Designing a minibinder for an Immunity protein 30 domain-containing protein

The target is an Immunity protein 30 domain-containing protein from Streptomyces.

Target sequence: MTSPGSRIGRHQIPGLLLIMVPESREGIEAVAGMSAEQAVSGDLEWFDLYDFLRDVVFRDLVRPELLMPEAERDTELLGRCAEFAENLLLNSTQPVASAVFYQLVEPLYASEELLVAAIPLMQPEMLRVTLEDMAVDRLSAPARDRLAGYLH

Starting binder sequence: KLTLHEQRRIFEPFRAWVKEVSKEKGFSDEETYELIDFLSILIAKGKTPEEILEELIELIEEIARR

Predicted starting complex, target first:
């Protein structure tokens, strides 16, 4: 396992996701066209980082849970997805960080409900970037009230 | 400084173009990722679309000479 002091390389990203978020198995297999074990151990010819984060992480795992009623949300799963994203932000390159921002953060701006659901689950670096990027003054009063503890 | 939305609006058309050029030139996946990674760095530095195009063309020509 690559230590936190080492850069996470592009080729390690699918394997890291499978380990941290085993629920990703089906999505990985669907985009790779092979078993998850083969997909993460091979030469990754199937792997497009931007499409991977969009489809396997955001669309398959994160967005459906954020859209669930709060009482039905799997916050433990979402927490592990947040940890995965934060790990990439802290321990990989600028291009990987851009992929995380474009595919896991920017789509949250599609609605206040996605933002309100997601922000409490973000770890510090993702939260910092999101708060610096979003237009807080454009949020509705109810959304600002629900996020008040995170908006400084 | 560009918002993430504005950055993404620049990024996606250039990414699509890089992938098309890479297919036409027969570049490997590694070379294609080198170009896409460079694109993301240029956007993060705040380069204009004109500067991005010029720098991408230079790198494409360098890769083609390898």
């Amino acid at each position: 396992m690559t230590s936190p002091g080492s850069r996470i390389g592009r080729h390690q990203i699918p394997g890291l996701l499978l380990i941290m978020v085993p629920e990703s198995r089906e999505g990985i297999e669907a985009v790779a066209g092979m078993s998850a074990e083969q997909a993460v151990s091979g030469d990754l010819e199937w792997f497009d980082l931007y499409d991977f984060l969009r489809d396997v992480v955001f669309r398959d795992l994160v967005r459906p849970e954020l859209l669930m009623p709060e009482a039905e949300r799997d916050t433990e799963l979402l927490g592990r997805c947040a940890e995965f994203a934060e790990n990439l932000l802290l321990n990989s390159t600028q291009p990987v960080a851009s992929a995380v921002f474009y595919q896991l953060v920017e789509p949250l701006y599609a609605s206040e409900e996605l933002l309100v659901a997601a922000i409490p689950l973000m770890q510090p670096e993702m939260l910092r970037v999101t708060l610096e990027d979003m237009a807080v003054d454009r949020l509705s009063a109810p959304a600002r009230d629900r996020l008040a503890g995170y908006l400084h | 400084k560009l918002t993430l939305h504005e950055q993404r609006r620049i990024f996606e058309p250039f990414r699509a173009w890089v992938k098309e050029v890479s297919k036409e030139k027969g570049f490997s996946d590694e070379e294609t990722y080198e170009l896409i990674d460079f694109l993301s760095i240029l956007i993060a530095k705040g380069k204009t679309p004109e500067e991005i195009l010029e720098e991408l063309i230079e790198l494409i020509e360098e890769i083609a000479r390898r």

Every structure and every effect of a sequence change described here is inferred from computer predictions, not measured.

1. The starting binder is our parent sequence, and the first mutant makes the changes Q7V and F11I in helix 1. Q7 hydrogen-bonds to target Y102, while F11 lies against target Y50 and Y102. Is this pair predicted to help or harm binding? Result: It harms predicted binding badly, leaving no credible docked arrangement. Shorter, branched side chains may fail to reach the tyrosines, though neither change can be blamed alone.

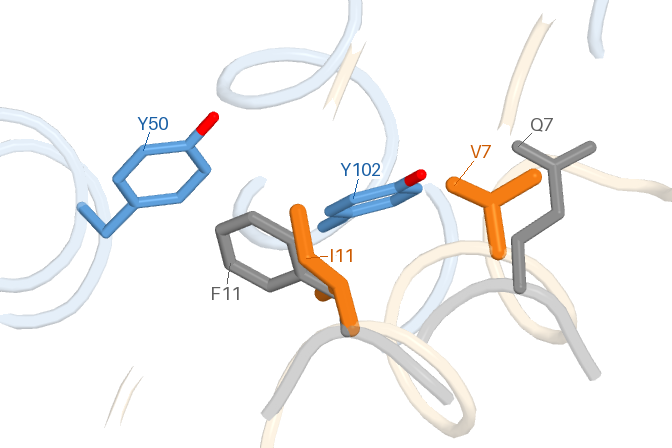
Binder changes F11I and Q7V beside target Y50 and Y102, with old side chains gray, new ones orange and target residues blue. Each close-up shows one of several predicted models, with close polar atoms joined by dashes; the text goes by what most predictions agree on, which may be fewer bonds.

2. Binder L4, in helix 1, nestles among target F101, V105, E106 and D133, while I36, in helix 2, only grazes target Y50. Do L4Q and I36V strengthen predicted binding? Result: No, modelled binding gets much weaker, and the binder's placement becomes uncertain. A polar amide in a largely hydrophobic niche is the likelier cause, but I36V may contribute.

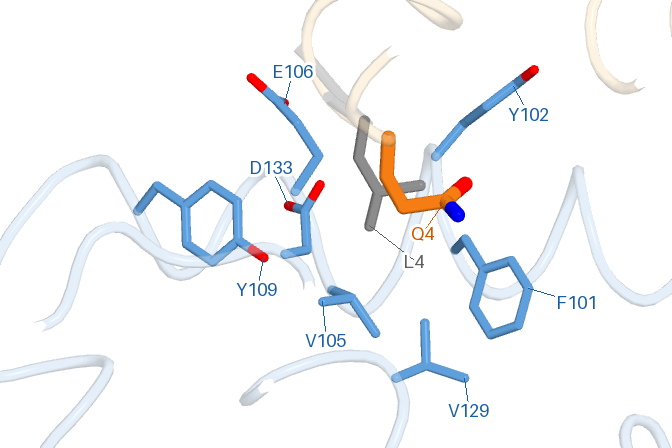
Binder change L4Q among target F101, Y102, V105, E106 and D133.

3. Binder R15 forms salt bridges with target D48 and D51 and leans on Y50. Binder E12 skims target Q103, and I41 rests on target P95. What is the expected outcome of E12I, R15K and I41L? Result: Probably greatly diminished binding, with no dependable complex. Lysine keeps the charge but may not span the aspartates as arginine's broad guanidinium does. The accompanying changes could also be responsible.

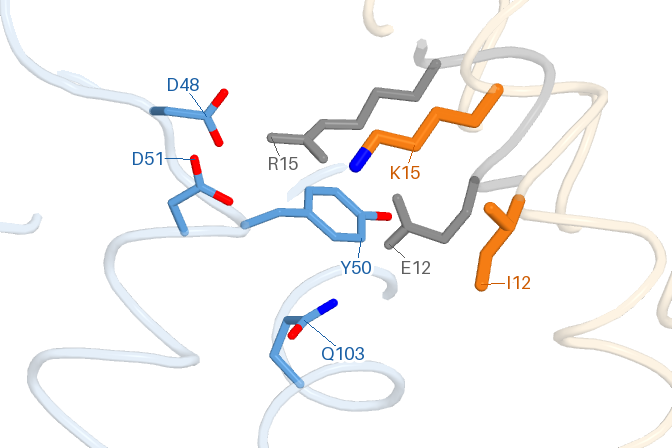
Binder changes R15K and E12I with target D48, Y50, D51 and Q103.

4. R15V and I41V put valine at the binder positions facing those target aspartates and P95, respectively. Does this mutant lose or gain predicted affinity relative to the parent sequence? Result: It loses a great deal of predicted affinity and cannot be placed reliably. Valine makes no salt bridges, a plausible cost at position 15, and trimming I41 may loosen the packing too.

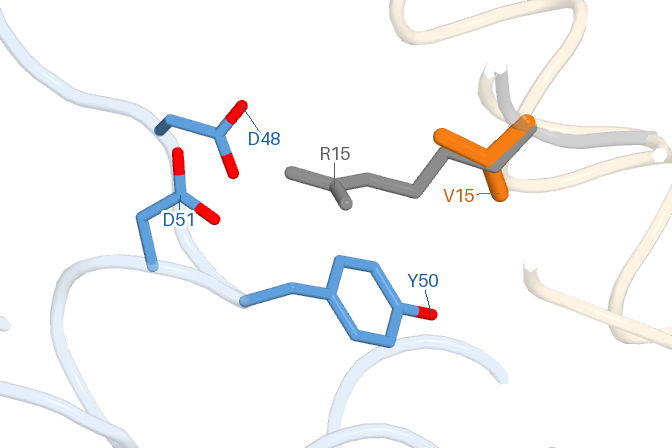
Binder change R15V with target D48, Y50 and D51.

5. Binder R8 forms a salt bridge with target E106 and hydrogen-bonds to Q103 and the Y102 backbone. Binder T3, in a loop, brushes target D133, and A44, in helix 2, sits against target Q94. Up, down or flat: predicted binding after T3V, R8L and A44V? Result: Far down, with no convincing binding mode. Leucine cannot supply arginine's polar interactions, which may explain the drop, although the valines are not tested separately.

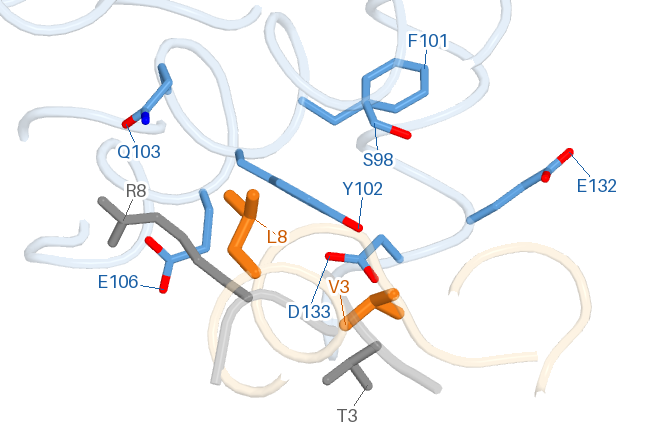
Binder changes R8L and T3V near target Y102, Q103, E106 and D133.

6. R8K alters that same binder arginine beside target E106. Y33F alters a helix 2 tyrosine that lies against target R10 and hydrogen-bonds to the F47 backbone. Should this pair help or harm binding? Result: It helps predicted binding, and both changes enter the parent sequence. K8 preserves the interactions with target Y102, Q103 and E106, while F33 stays against R10 but gives up the hydrogen bond. These contacts do not explain the gain.

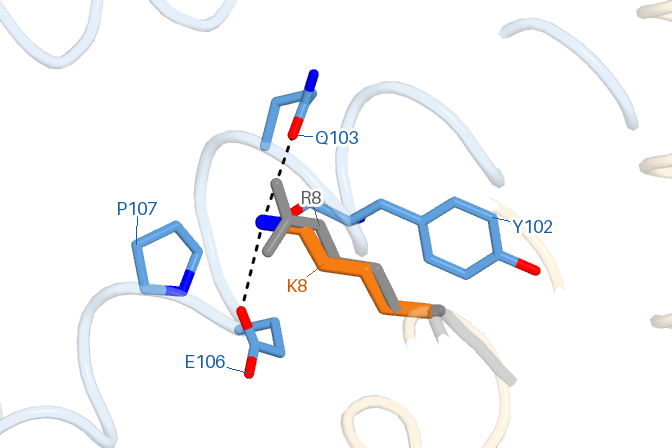
Binder change R8K with target Y102, Q103, E106 and P107.

7. Binder R15 still pairs with target D48 and D51, and the ring of F33 meets target R10. Do R15M and F33L strengthen modelled binding? Result: No, predicted binding gets far weaker, and no trustworthy complex emerges. Methionine offers length without charge, and leucine offers hydrophobicity without a flat ring. Either loss could matter.

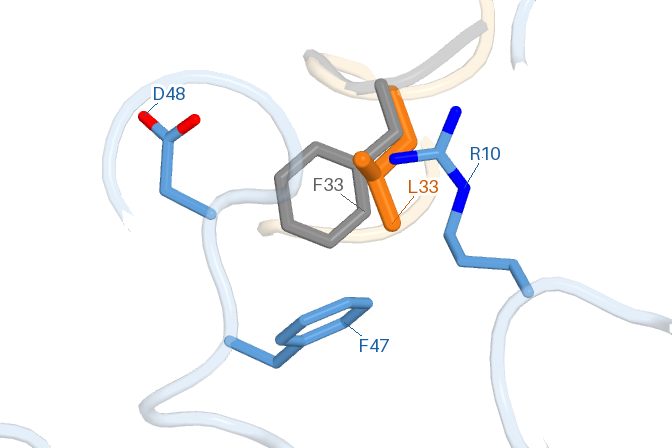
Binder change F33L with target R10, F47 and D48.

8. Binder L4 occupies the niche by target F101. In helix 2, E30 has no lasting target contact, while D37 forms a salt bridge with target R10 and touches P95. What should we expect from L4I, E30K and D37E? Result: Probably improved binding, and all three changes are carried forward. I4 contacts target F101, Y102, E106 and D133, keeping its backbone hydrogen bond to D133. E37 retains P95 but loses the salt bridge, and K30 finds no steady partner. A better fit at position 4 or less negative charge near an acidic surface might help, but no change is isolated.

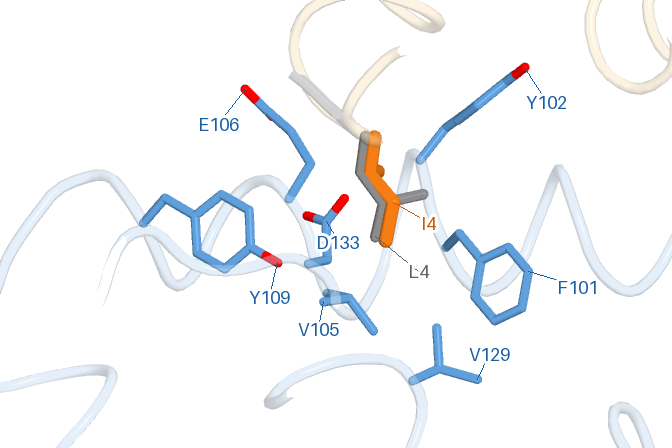
Binder change L4I among target F101, Y102, V105, E106 and D133.

9. Binder I57 lies in helix 3 and makes no consistent contact with the target. Does the I57K mutant lose or gain predicted affinity? Result: Neither, to any clear degree, so the parent sequence stays. K57 does not engage the target either, which probably explains the indifference.

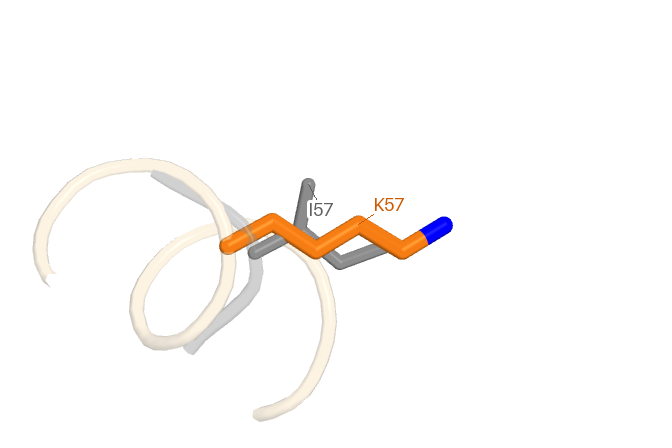
Binder change I57K, with no target residue near enough to draw.

10. Binder E37 touches target P95, while E55, in helix 3, has no regular partner on the target. Is computed binding up, down or flat after E37D and E55K? Result: Essentially flat, and neither change is kept. D37 still reaches P95 and K55 stays out of the interface, so little seems to differ for the target.

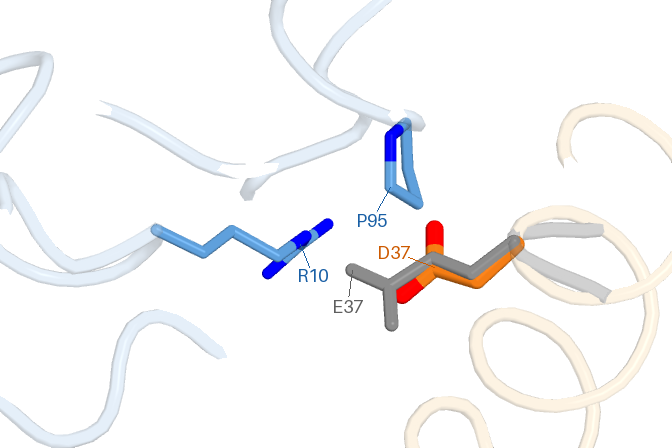
Binder change E37D with target R10 and P95.

11. One helical turn from binder E37 and its contact with target P95, S40 lightly brushes target Y50, P95 and S98. Would E37V and S40V help or harm binding? Result: They harm predicted binding severely, and the docking becomes unreliable. Valine may crowd position 40, or two beta-branched residues may unsettle helix 2. This mutant cannot distinguish those possibilities.

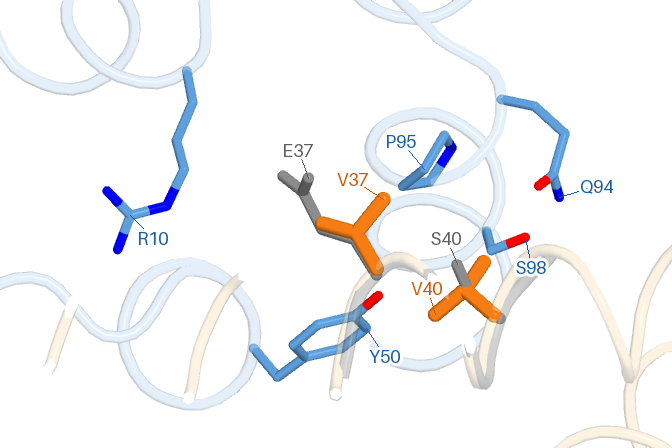
Binder changes S40V and E37V with target R10, Y50, Q94, P95 and S98.

12. Binder T3 makes glancing contact with target D133, and Q7 both lies against and hydrogen-bonds to target Y102. Do T3Y and Q7N strengthen predicted binding? Result: No, computed binding weakens sharply, with no well-defined complex. Asparagine keeps the amide but shortens its reach, which would fit the earlier loss involving Q7V. The bulky new tyrosine is another suspect.

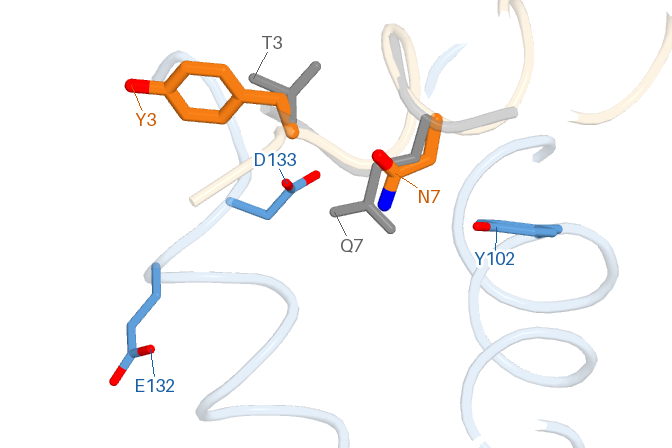
Binder changes T3Y and Q7N with target Y102, E132 and D133.

13. Binder D29, in helix 2, only just reaches target E45. What is the expected binding outcome of D29K? Result: Probably improved binding, and D29K joins the parent sequence. K29 hydrogen-bonds to the backbone of target E45. Farther along the helix, binder S40 now hydrogen-bonds to target Q94 and S98 and settles against P95. This lone change earns the credit, perhaps because replacing a carboxylate near an acidic loop with a long, positive side chain seats the helix better.

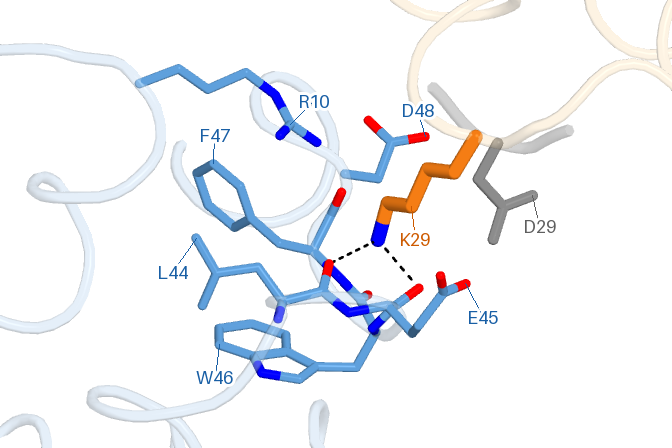
Binder change D29K with target R10, E45, W46, F47 and D48.

14. Binder S40 now has those hydrogen bonds to target Q94 and S98, and both it and E37 touch target P95. Does a mutant with E37D and S40A lose or gain affinity? Result: Predicted affinity is about the same, and the parent sequence stands. A40 keeps only the P95 contact, while D37 keeps P95 and adds a salt bridge to target R10. Elsewhere, binder K19 pairs with target D51, F33 meets target F47, and R15 comes close to the like-charged target R54. Gains may offset losses, or the serine's hydrogen bonds may be worth little.

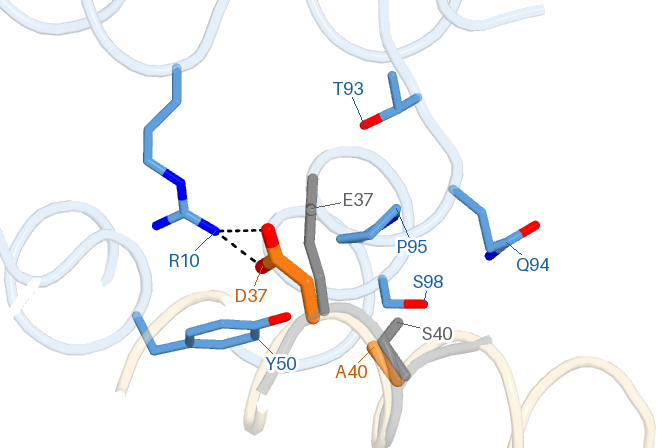
Binder changes S40A and E37D with target R10, Q94, P95 and S98.

15. Binder F11 contacts target Y50 and Y102, R15 bridges target D48 and D51, and A44 abuts target Q94. Up, down or flat: modelled binding after F11L, R15E and A44L? Result: Steeply down, with no reliable placement. Glutamate would be expected to repel the aspartates, though losing the ring at 11 and adding bulk at 44 could also hurt.

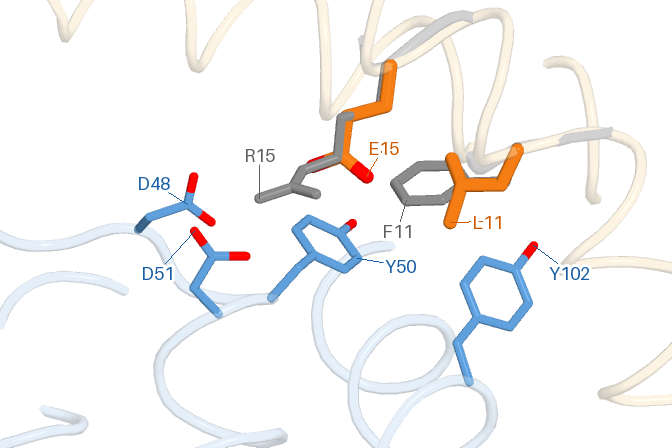
Binder changes R15E and F11L with target D48, Y50, D51 and Y102.

16. Binder P13, in helix 1, has no persistent target contact, and E37 rests on target P95. Are P13G and E37D predicted to help or harm binding? Result: Neither, really, so they are not kept. D37 holds on to P95 and pairs with target R10, and binder I41 gains contact with target Q94. However, binder Q7 loses its hydrogen bond to target Y102, S40 loses its bond to target Q94 and its packing against P95, and R15 nears the positive target R54. These shifts may roughly cancel.

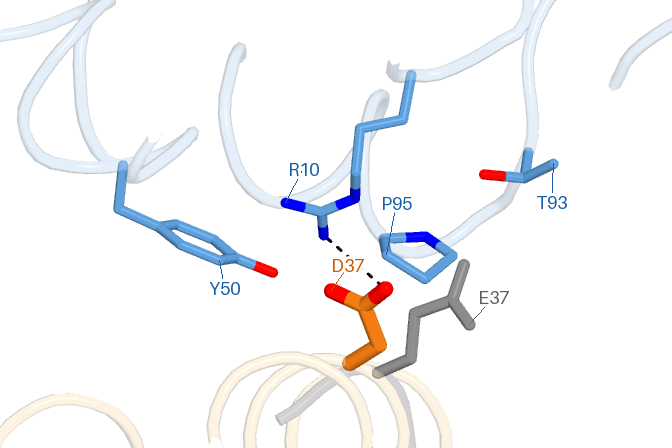
Binder change E37D with target R10, Y50, T93 and P95.

The best design is mutant 13, which carries L4I, R8K, D29K, E30K, Y33F and D37E. Its predicted binding is far better than that of the starting binder, and its interface is modelled with confidence.

Final binder sequence: KLTIHEQKRIFEPFRAWVKEVSKEKGFSKKETFELIEFLSILIAKGKTPEEILEELIELIEEIARR

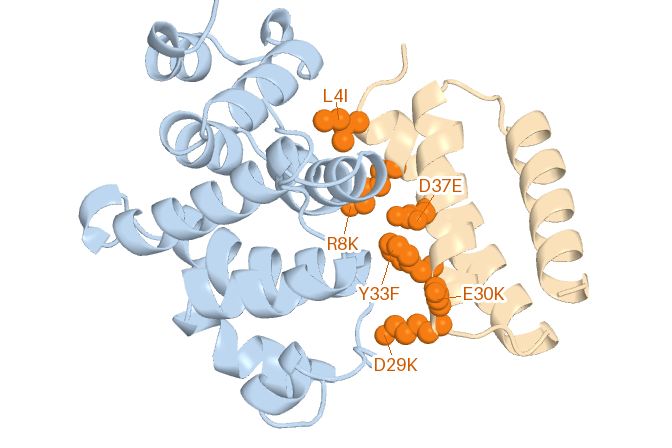
The whole final complex, with the target pale blue, the binder pale orange and side chains that differ from the start as orange spheres.

What, then, does this target want from a binder? Most changes come in groups, so preferences at single positions remain inferences. On helix 1, the predictions favor leucine or isoleucine at 4 beside target F101, glutamine at 7 against target Y102, and phenylalanine at 11 against target Y50 and Y102. They also favor positive partners for the target's acids: lysine or arginine at 8 for E106, and arginine at 15 for D48 and D51. Binder H5 and K19 add polar contacts but are untested.

On helix 2, the predictions favor lysine at 29 near target E45, the only gain traced to a single change, and an aromatic ring at 33 against target R10. Around target P95 and Q94, they accept aspartate or glutamate at 37 and a small residue at 40, with binder I41 and A44 retained. They argue against making position 4 polar, shortening 7, removing the rings at 11 or 33, neutralizing 8, replacing R15, or adding bulk at 40 and 44.